Client: My target is a SnoaL-like domain-containing protein from Actinomycetes: MTQEELLAVANAYVECYNSDDLATMKTLMSEDVEVTHHNRGVHRIGRDIVFAGKEGAAAVIPDKHFRDRRRIVAFDDVVLIEHTWAATAKADMPGFAKAGESIELELCTVMTIQDGKIVKYDDYG

The starting binder is a nanobody: QVQLVESGGGLVQAGGSLRLSCTASGRTESIVAIAWFRQAPGKERDRVSAIYTSDDSTWYHDSVKGRFTISRDNAKNTVYLQMNSLKPEDTAVYYCAAIVLVKPDTPEFDSYWGQGTQVTVSS

Modelled complex:
Amino acid sequence: MTQEELLAVANAYVECYNSDDLATMKTLMSEDVEVTHHNRGVHRIGRDIVFAGKEGAAAVIPDKHFRDRRRIVAFDDVVLIEHTWAATAKADMPGFAKAGESIELELCTVMTIQDGKIVKYDDYG
Amino acid sequence: QVQLVESGGGLVQAGGSLRLSCTASGRTESIVAIAWFRQAPGKERDRVSAIYTSDDSTWYHDSVKGRFTISRDNAKNTVYLQMNSLKPEDTAVYYCAAIVLVKPDTPEFDSYWGQGTQVTVSS
Repeated sequence: MTQEELLAVANAYVECYNSDDLATMKTLMSEDVEVTHHNRGVHRIGRDIVFAGKEGAAAVIPDKHFRDRRRIVAFDDVVLIEHTWAATAKADMPGFAKAGESIELELCTVMTIQDGKIVKYDDYG
Repeated sequence: QVQLVESGGGLVQAGGSLRLSCTASGRTESIVAIAWFRQAPGKERDRVSAIYTSDDSTWYHDSVKGRFTISRDNAKNTVYLQMNSLKPEDTAVYYCAAIVLVKPDTPEFDSYWGQGTQVTVSS
């Protein structure tokens, strides 16, 4: 894949994430996708498992979004994004947020993309 | 975990009403929200309504606002979906889901699902 093609997949994912378009977002991930949130110790394998979690997230943090992108870089089969993740909690999330609280995380998001699909999603922050 | 059992589905004529029930058991203290979803044949599963356990606040999809009401009976660990003024487009399998945090201190969720209950609205 060209750098332009890699960036297109990564940007489509962010657009779907921000618009809560789970159906289109699912088409951007491989069936066996591996997702890791390194600083939070979360690791998931499988598109069905990942999207069951995203359905739950849509209920509790429906306004979750990425904003304030500072950098996007494509190299080899990887796209790296430096950006802010933000949400407002609809429910208490013990140890993380109270209902009504605004949340921000400064993240580095790394997507491995093969055959037009995200096969590995790693974030740091 | 959490086990969920739905009931109350059935066949009803347009304009009719049904009440769905979702009874939770197991580690119910970790649930942050209970939500109803529906899936029509050949379509993606859609979120219909939710109730949040911290304050019993509610959310409704625009397509059901004013017709559907979600409520909770904590003594019975049961959530209800009252569906009024039903339309043929409400025909779907309805699922309840219990939403929990994967672990403290993270915005990651697990969902535990019931078996689904069929709602069929004839014209």

Where does it sit?

Consultant: Its CDR3 loop lies against the target's helix around Gly56, a strand carrying Val42 and Arg44, and a loop from Lys90 to Phe96. CDR2 and the framework also make contact. Numbering is sequential along each chain. All structures and outcomes here are computed predictions, not measurements.

Client: Does Val102Trp in the binder undermine what the starting design does well?

Consultant: No, it is predicted to keep pace. In CDR3, valine only grazes target Val42 and Arg44, while tryptophan rests against both. Framework contacts with target Glu55 and Lys26 disappear, perhaps offsetting that gain. The start remains the working design.

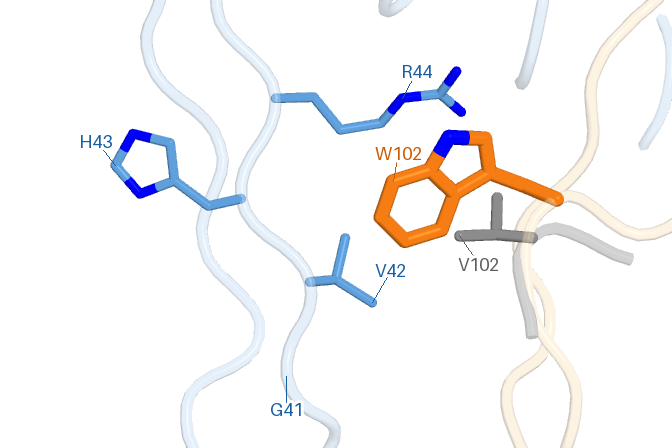
Val102Trp is shown with the old side chain gray, the new one orange, and target residues including Val42 and Arg44 blue. The close-ups each come from a single predicted structure, whose polar contacts are dashed; the text follows the consensus of the predictions, so the two can differ.

Client: What do Tyr52Glu, Ser57Asp and Lys103Phe do to the strength of the complex?

Consultant: They are predicted to weaken it greatly. Binder Tyr52 in CDR2 and Lys103 in CDR3 originally hydrogen-bond to the target backbone at Ala59 and Arg40, respectively, while Ser57 has no lasting contact. The variant cannot be placed reliably, so its contacts and the responsible substitution are unknown.

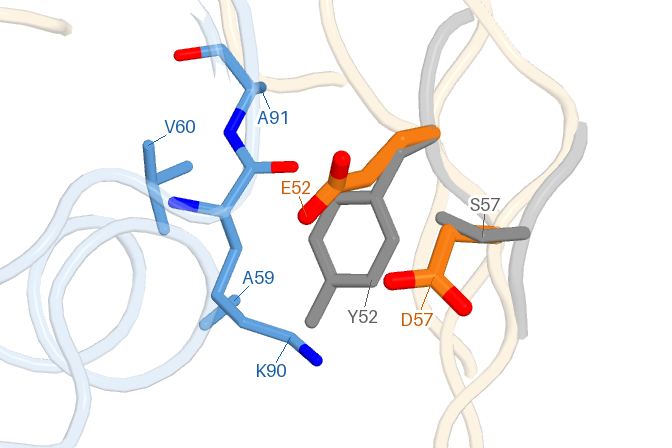
Tyr52Glu and Ser57Asp are laid onto the earlier pose beside target Ala59, Val60, Lys90 and Ala91.

Client: For binding, is Ile99Tyr an improvement or a regression?

Consultant: A predicted regression. This CDR3 isoleucine sits against target Gly56. Tyrosine also reaches target Glu55 and Ala59, but binder Phe37 and Arg45 lose hold of Glu55, suggesting that the larger ring displaces the framework.

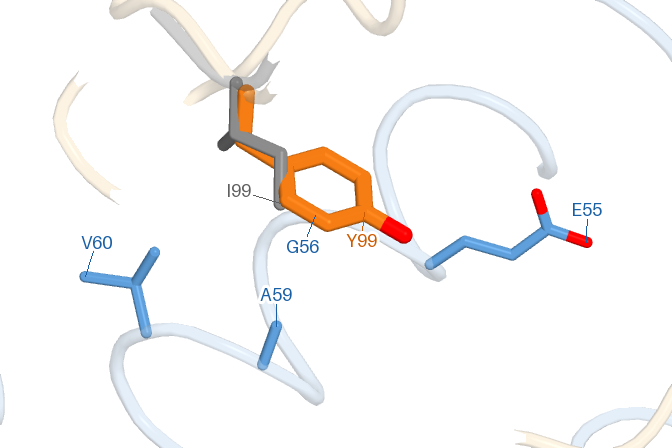
Ile99Tyr is shown beside target Glu55, Gly56, Ala59 and Val60.

Client: Do Ile99Val, Thr106Asp and Phe109Tyr, all in CDR3, undermine the working design?

Consultant: Yes, severely, in the predictions. Binder Phe109 nestles among target Gly56, Ala57, Val60, Ile61 and Met93. Tyrosine keeps Gly56 and Val60 and bonds to the backbone of target Asp92, and the pose shifts. Binder positions 99 and 106 lose their packing on target Gly56 and Arg40. A hydroxyl may suit the nonpolar patch poorly, but its effect is not isolated.

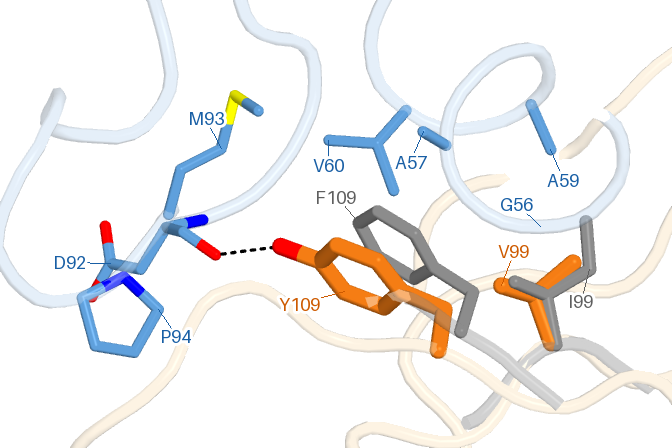
Phe109Tyr and Ile99Val appear near target Gly56, Val60, Asp92 and Met93, with the old binder laid onto the new pose.

Client: How do Ser54Gly, Ile99Ser and Phe109Leu affect the strength of the complex?

Consultant: They are expected to weaken it. In CDR2, Gly54 hardly reaches target Asp92, where serine packs. Binder Ser99 gains a hydrogen bond to the backbone of target Gly56, but Leu109 misses target Ile61. All three side chains shrink, so a looser fit is plausible.

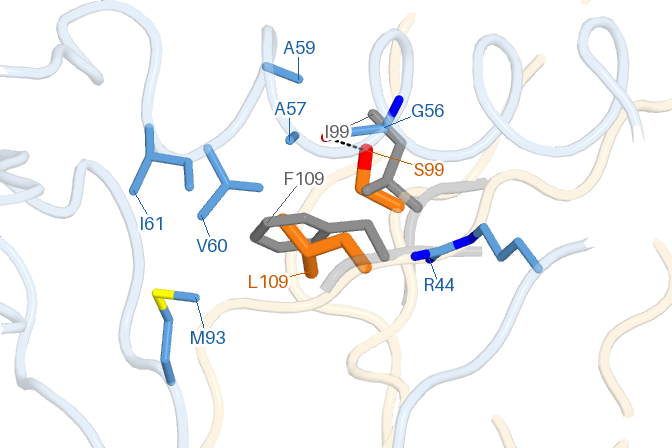
Phe109Leu and Ile99Ser are shown with target Gly56, Val60, Ile61 and Met93.

Client: Is Tyr52Ser a step forward or back for binding?

Consultant: Forward, by prediction, and it becomes the working design. Serine keeps contact with target Ala91 but gives up Ala59 and Lys90. Meanwhile, binder Ser54 gains a hydrogen bond to target Asp92, and binder Arg47 a salt bridge to target Asp20. The benefit may come from these neighbours resettling.

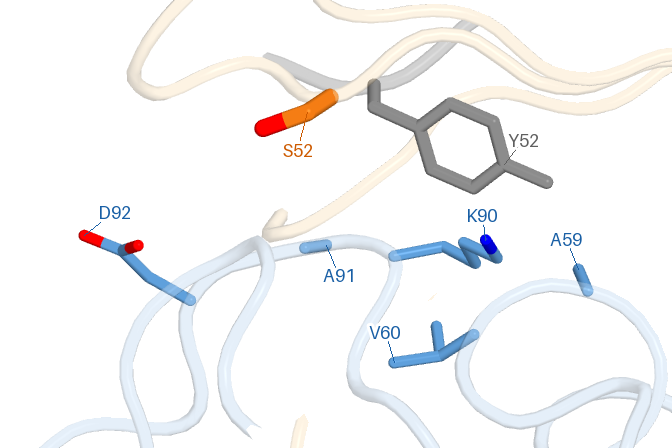
Tyr52Ser is shown beside target Ala59, Lys90, Ala91 and Asp92.

Client: Does Thr106Leu undercut what that design does well?

Consultant: Yes, predicted binding falls sharply. Threonine hydrogen-bonds to target Arg40 and touches Val42, whereas leucine merely leans on Arg40. Nearby, binder Lys103, Pro107 and Glu108 also lose contacts, so the small polar side chain may help seat this stretch of CDR3.

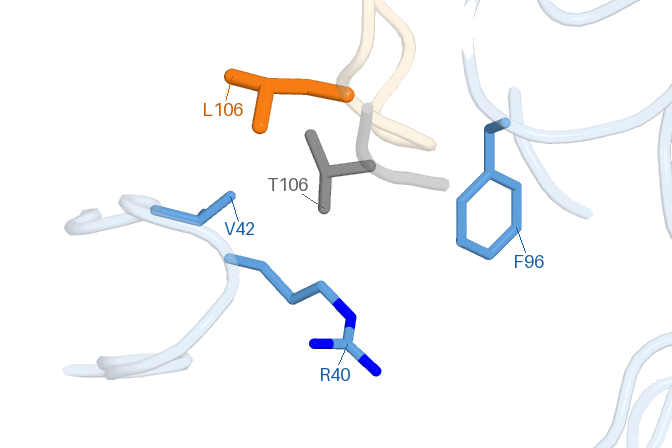
Thr106Leu is shown with target Arg40, Val42 and Phe96.

Client: What do Ser54Asp, Val102Ala and Ser111Leu do to the complex?

Consultant: They greatly weaken its modelled binding. Binder Asp54 loses serine's hydrogen bond to target Asp92 and puts a negative charge beside it, making repulsion a likely cause. In CDR3, Ala102 skims target Arg44 as valine does, and Leu111 settles against target Gly56.

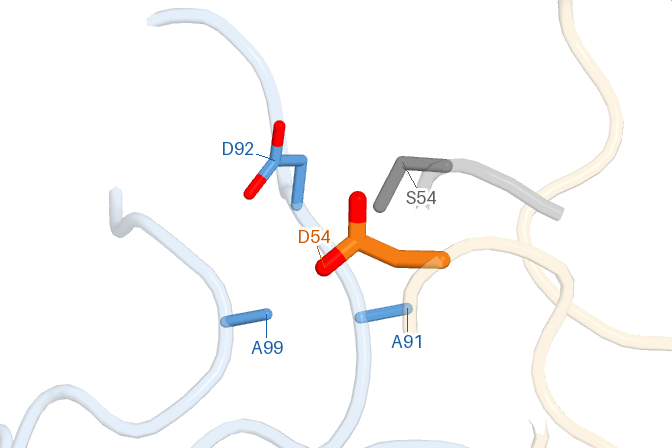
Ser54Asp is shown near target Ala91, Asp92 and Ala99.

Client: Is Asp105Gly an improvement or a regression?

Consultant: A predicted improvement, carried forward alongside Ser52. This CDR3 position keeps its backbone hydrogen bond with target Pro94, stops touching Gly95, and adds a bond from its own backbone to target Arg40. Glycine's flexibility may let the loop reach both partners.

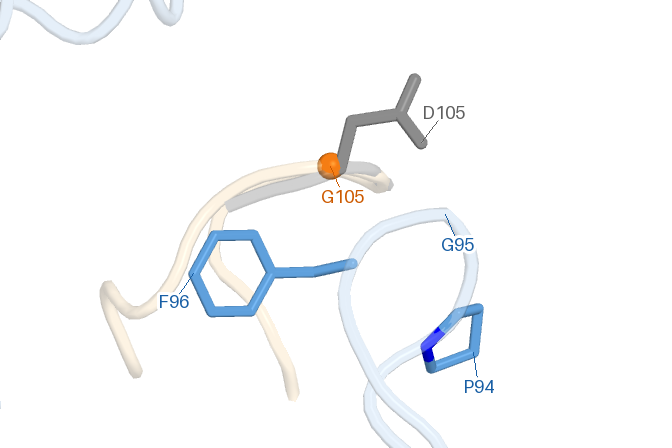
Asp105Gly is shown beside target Pro94, Gly95 and Phe96.

Client: Do Ser52Tyr, Val102Ala and Ser111Leu undermine the working design?

Consultant: No, they are predicted to build on it, and all three are kept. Restored Tyr52 bonds to the backbone of target Ala59 and spans Val60, Lys90 and Ala91. Binder Leu111 trades serine's bond to the backbone of target Ala52 for packing against Gly53 and Glu55, while binder Ala102 stays peripheral. No single substitution earns the credit, especially as serine outperforms tyrosine at 52 in the starting background.

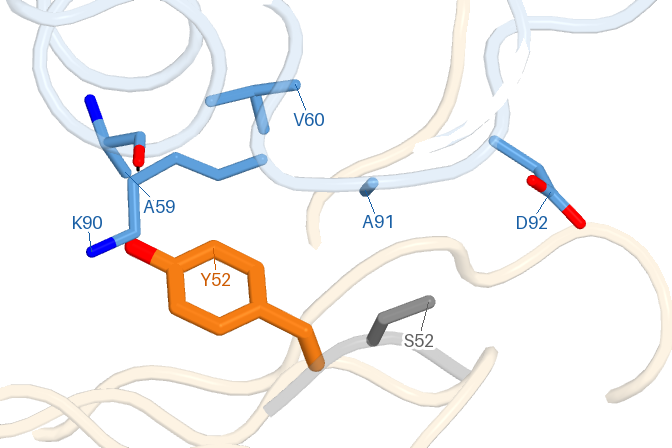
Ser52Tyr is shown with target Ala59, Val60, Lys90 and Ala91.

Client: What happens to the strength of the complex with Ser54Gly, Leu101Val and Leu111Tyr?

Consultant: It is predicted to drop steeply. Binder Gly54 leaves target Asp92, while Val101 in CDR3 retains target Met93 and Pro94. Binder Tyr111 swaps target Gly53 for Gly56, and binder Phe37 and Tyr52 lose packing on the helix. Both the missing serine and the bulky ring could contribute.

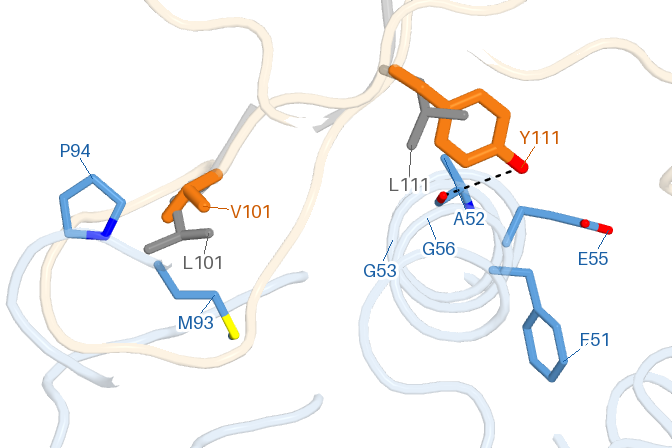
Leu111Tyr and Leu101Val are shown with target Gly53, Glu55, Gly56, Met93 and Pro94.

Client: For binding, is Tyr52Leu a gain or a loss?

Consultant: A computed loss. Of tyrosine's target partners, leucine keeps only Lys90, and it cannot make the hydrogen bond to Ala59. Hydrophobicity alone seems insufficient here.

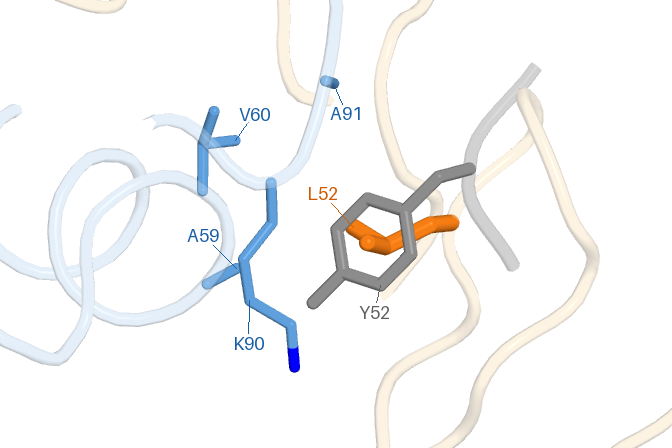
Tyr52Leu is shown beside target Ala59, Val60, Lys90 and Ala91.

Client: Does Tyr52Phe undermine the working design?

Consultant: Yes, predicted binding declines. The ring still meets target Ala59, Val60 and Lys90, but the hydrogen bond and the Ala91 contact go. A large residue here may need that hydroxyl to earn its space, whereas little serine allows a different arrangement.

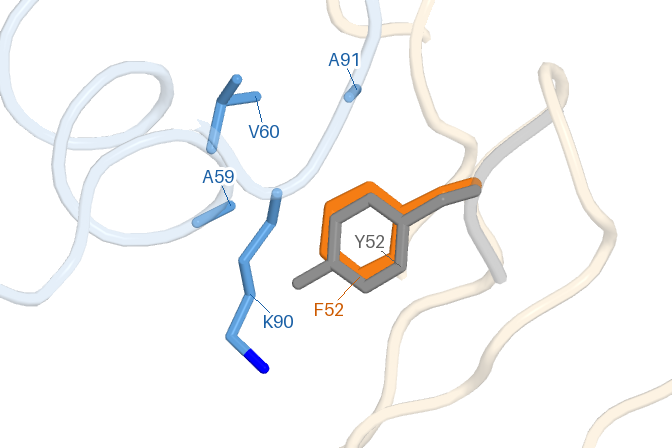
Tyr52Phe is shown with target Ala59, Val60, Lys90 and Ala91.

Client: What do Val32Leu, Asp110Glu and Leu111Trp do to the strength of the complex?

Consultant: They are expected to weaken it substantially. In CDR1, Leu32 makes firmer contact with target Val60, and binder Trp111 bonds to the backbone of target Ala52 but leaves Gly53. Binder Glu110 loses aspartate's salt bridge to target Arg44 despite having the same charge. Side-chain length may matter there, though the three effects cannot be separated.

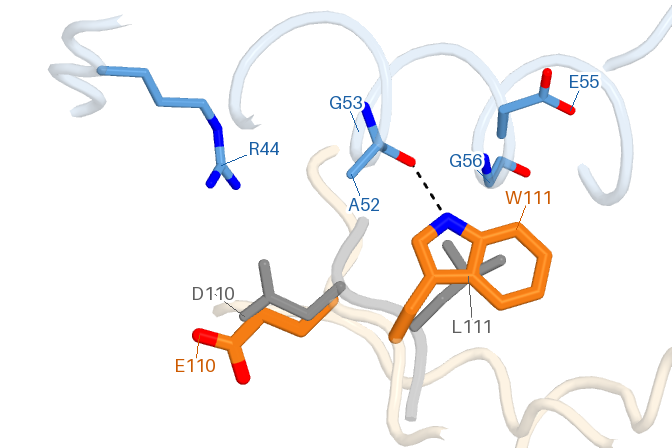
Leu111Trp and Asp110Glu are shown with target Arg44, Ala52, Glu55 and Gly56.

Client: Is Leu101Ile an improvement or a regression?

Consultant: Neither; it is predicted to perform on par, and leucine stays. Isoleucine holds target Met93 but loses Pro94, and some packing elsewhere slips at no evident cost.

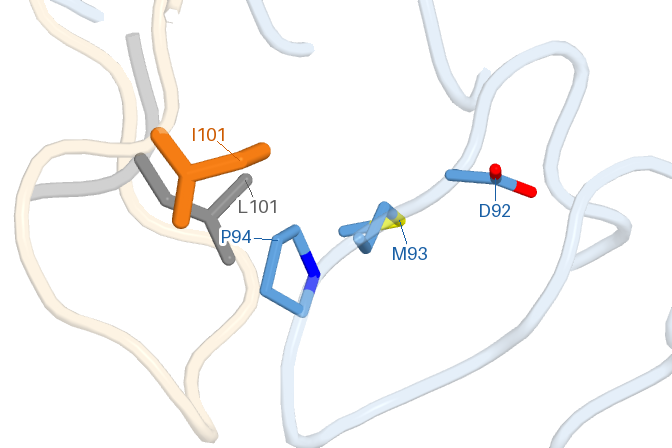
Leu101Ile is shown beside target Asp92, Met93 and Pro94.

Client: Which design comes out best overall?

Consultant: The one carrying Val102Ala, Asp105Gly and Ser111Leu, with the original Tyr52. It has a confidently modelled interface and is predicted to bind far better than the start: QVQLVESGGGLVQAGGSLRLSCTASGRTESIVAIAWFRQAPGKERDRVSAIYTSDDSTWYHDSVKGRFTISRDNAKNTVYLQMNSLKPEDTAVYYCAAIVLAKPGTPEFDLYWGQGTQVTVSS

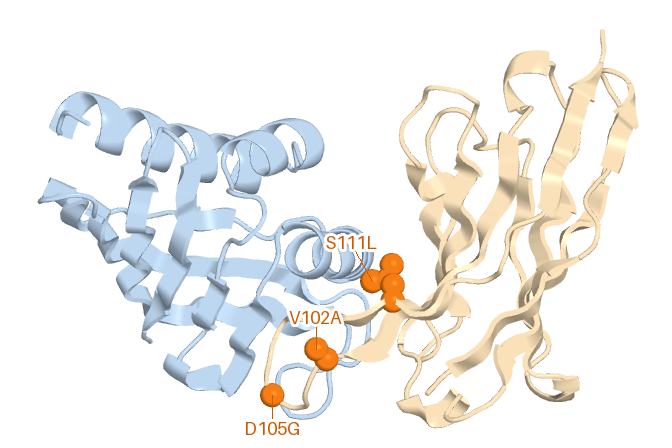
The whole final complex shows the target pale blue, the binder pale orange, and side chains that differ from the start as orange spheres.

Client: So what does this target want from a binder?

Consultant: The predictions favor a CDR3 with a nonpolar core: Phe109 against target Val60, Ile61 and Met93, Ile99 on target Gly56, Pro107 on target Trp85 and Phe96, and leucine or isoleucine at 101. Around it, they favor small polar Thr106 by target Arg40, acidic Glu108 and Asp110 paired with target Arg44, and flexible Gly105. Binder Leu111 fits the helix, though its benefit is never isolated, and position 102 seems tolerant.

In CDR2, they favor Ser54 and, depending on background, tyrosine or serine at 52. They argue against leucine or phenylalanine at 52, tyrosine at 99 and leucine at 106. Less certainly, since these come from combined substitutions, they disfavor an acid beside target Asp92, large aromatics at binder 111, and replacing binder Phe109 or Asp110.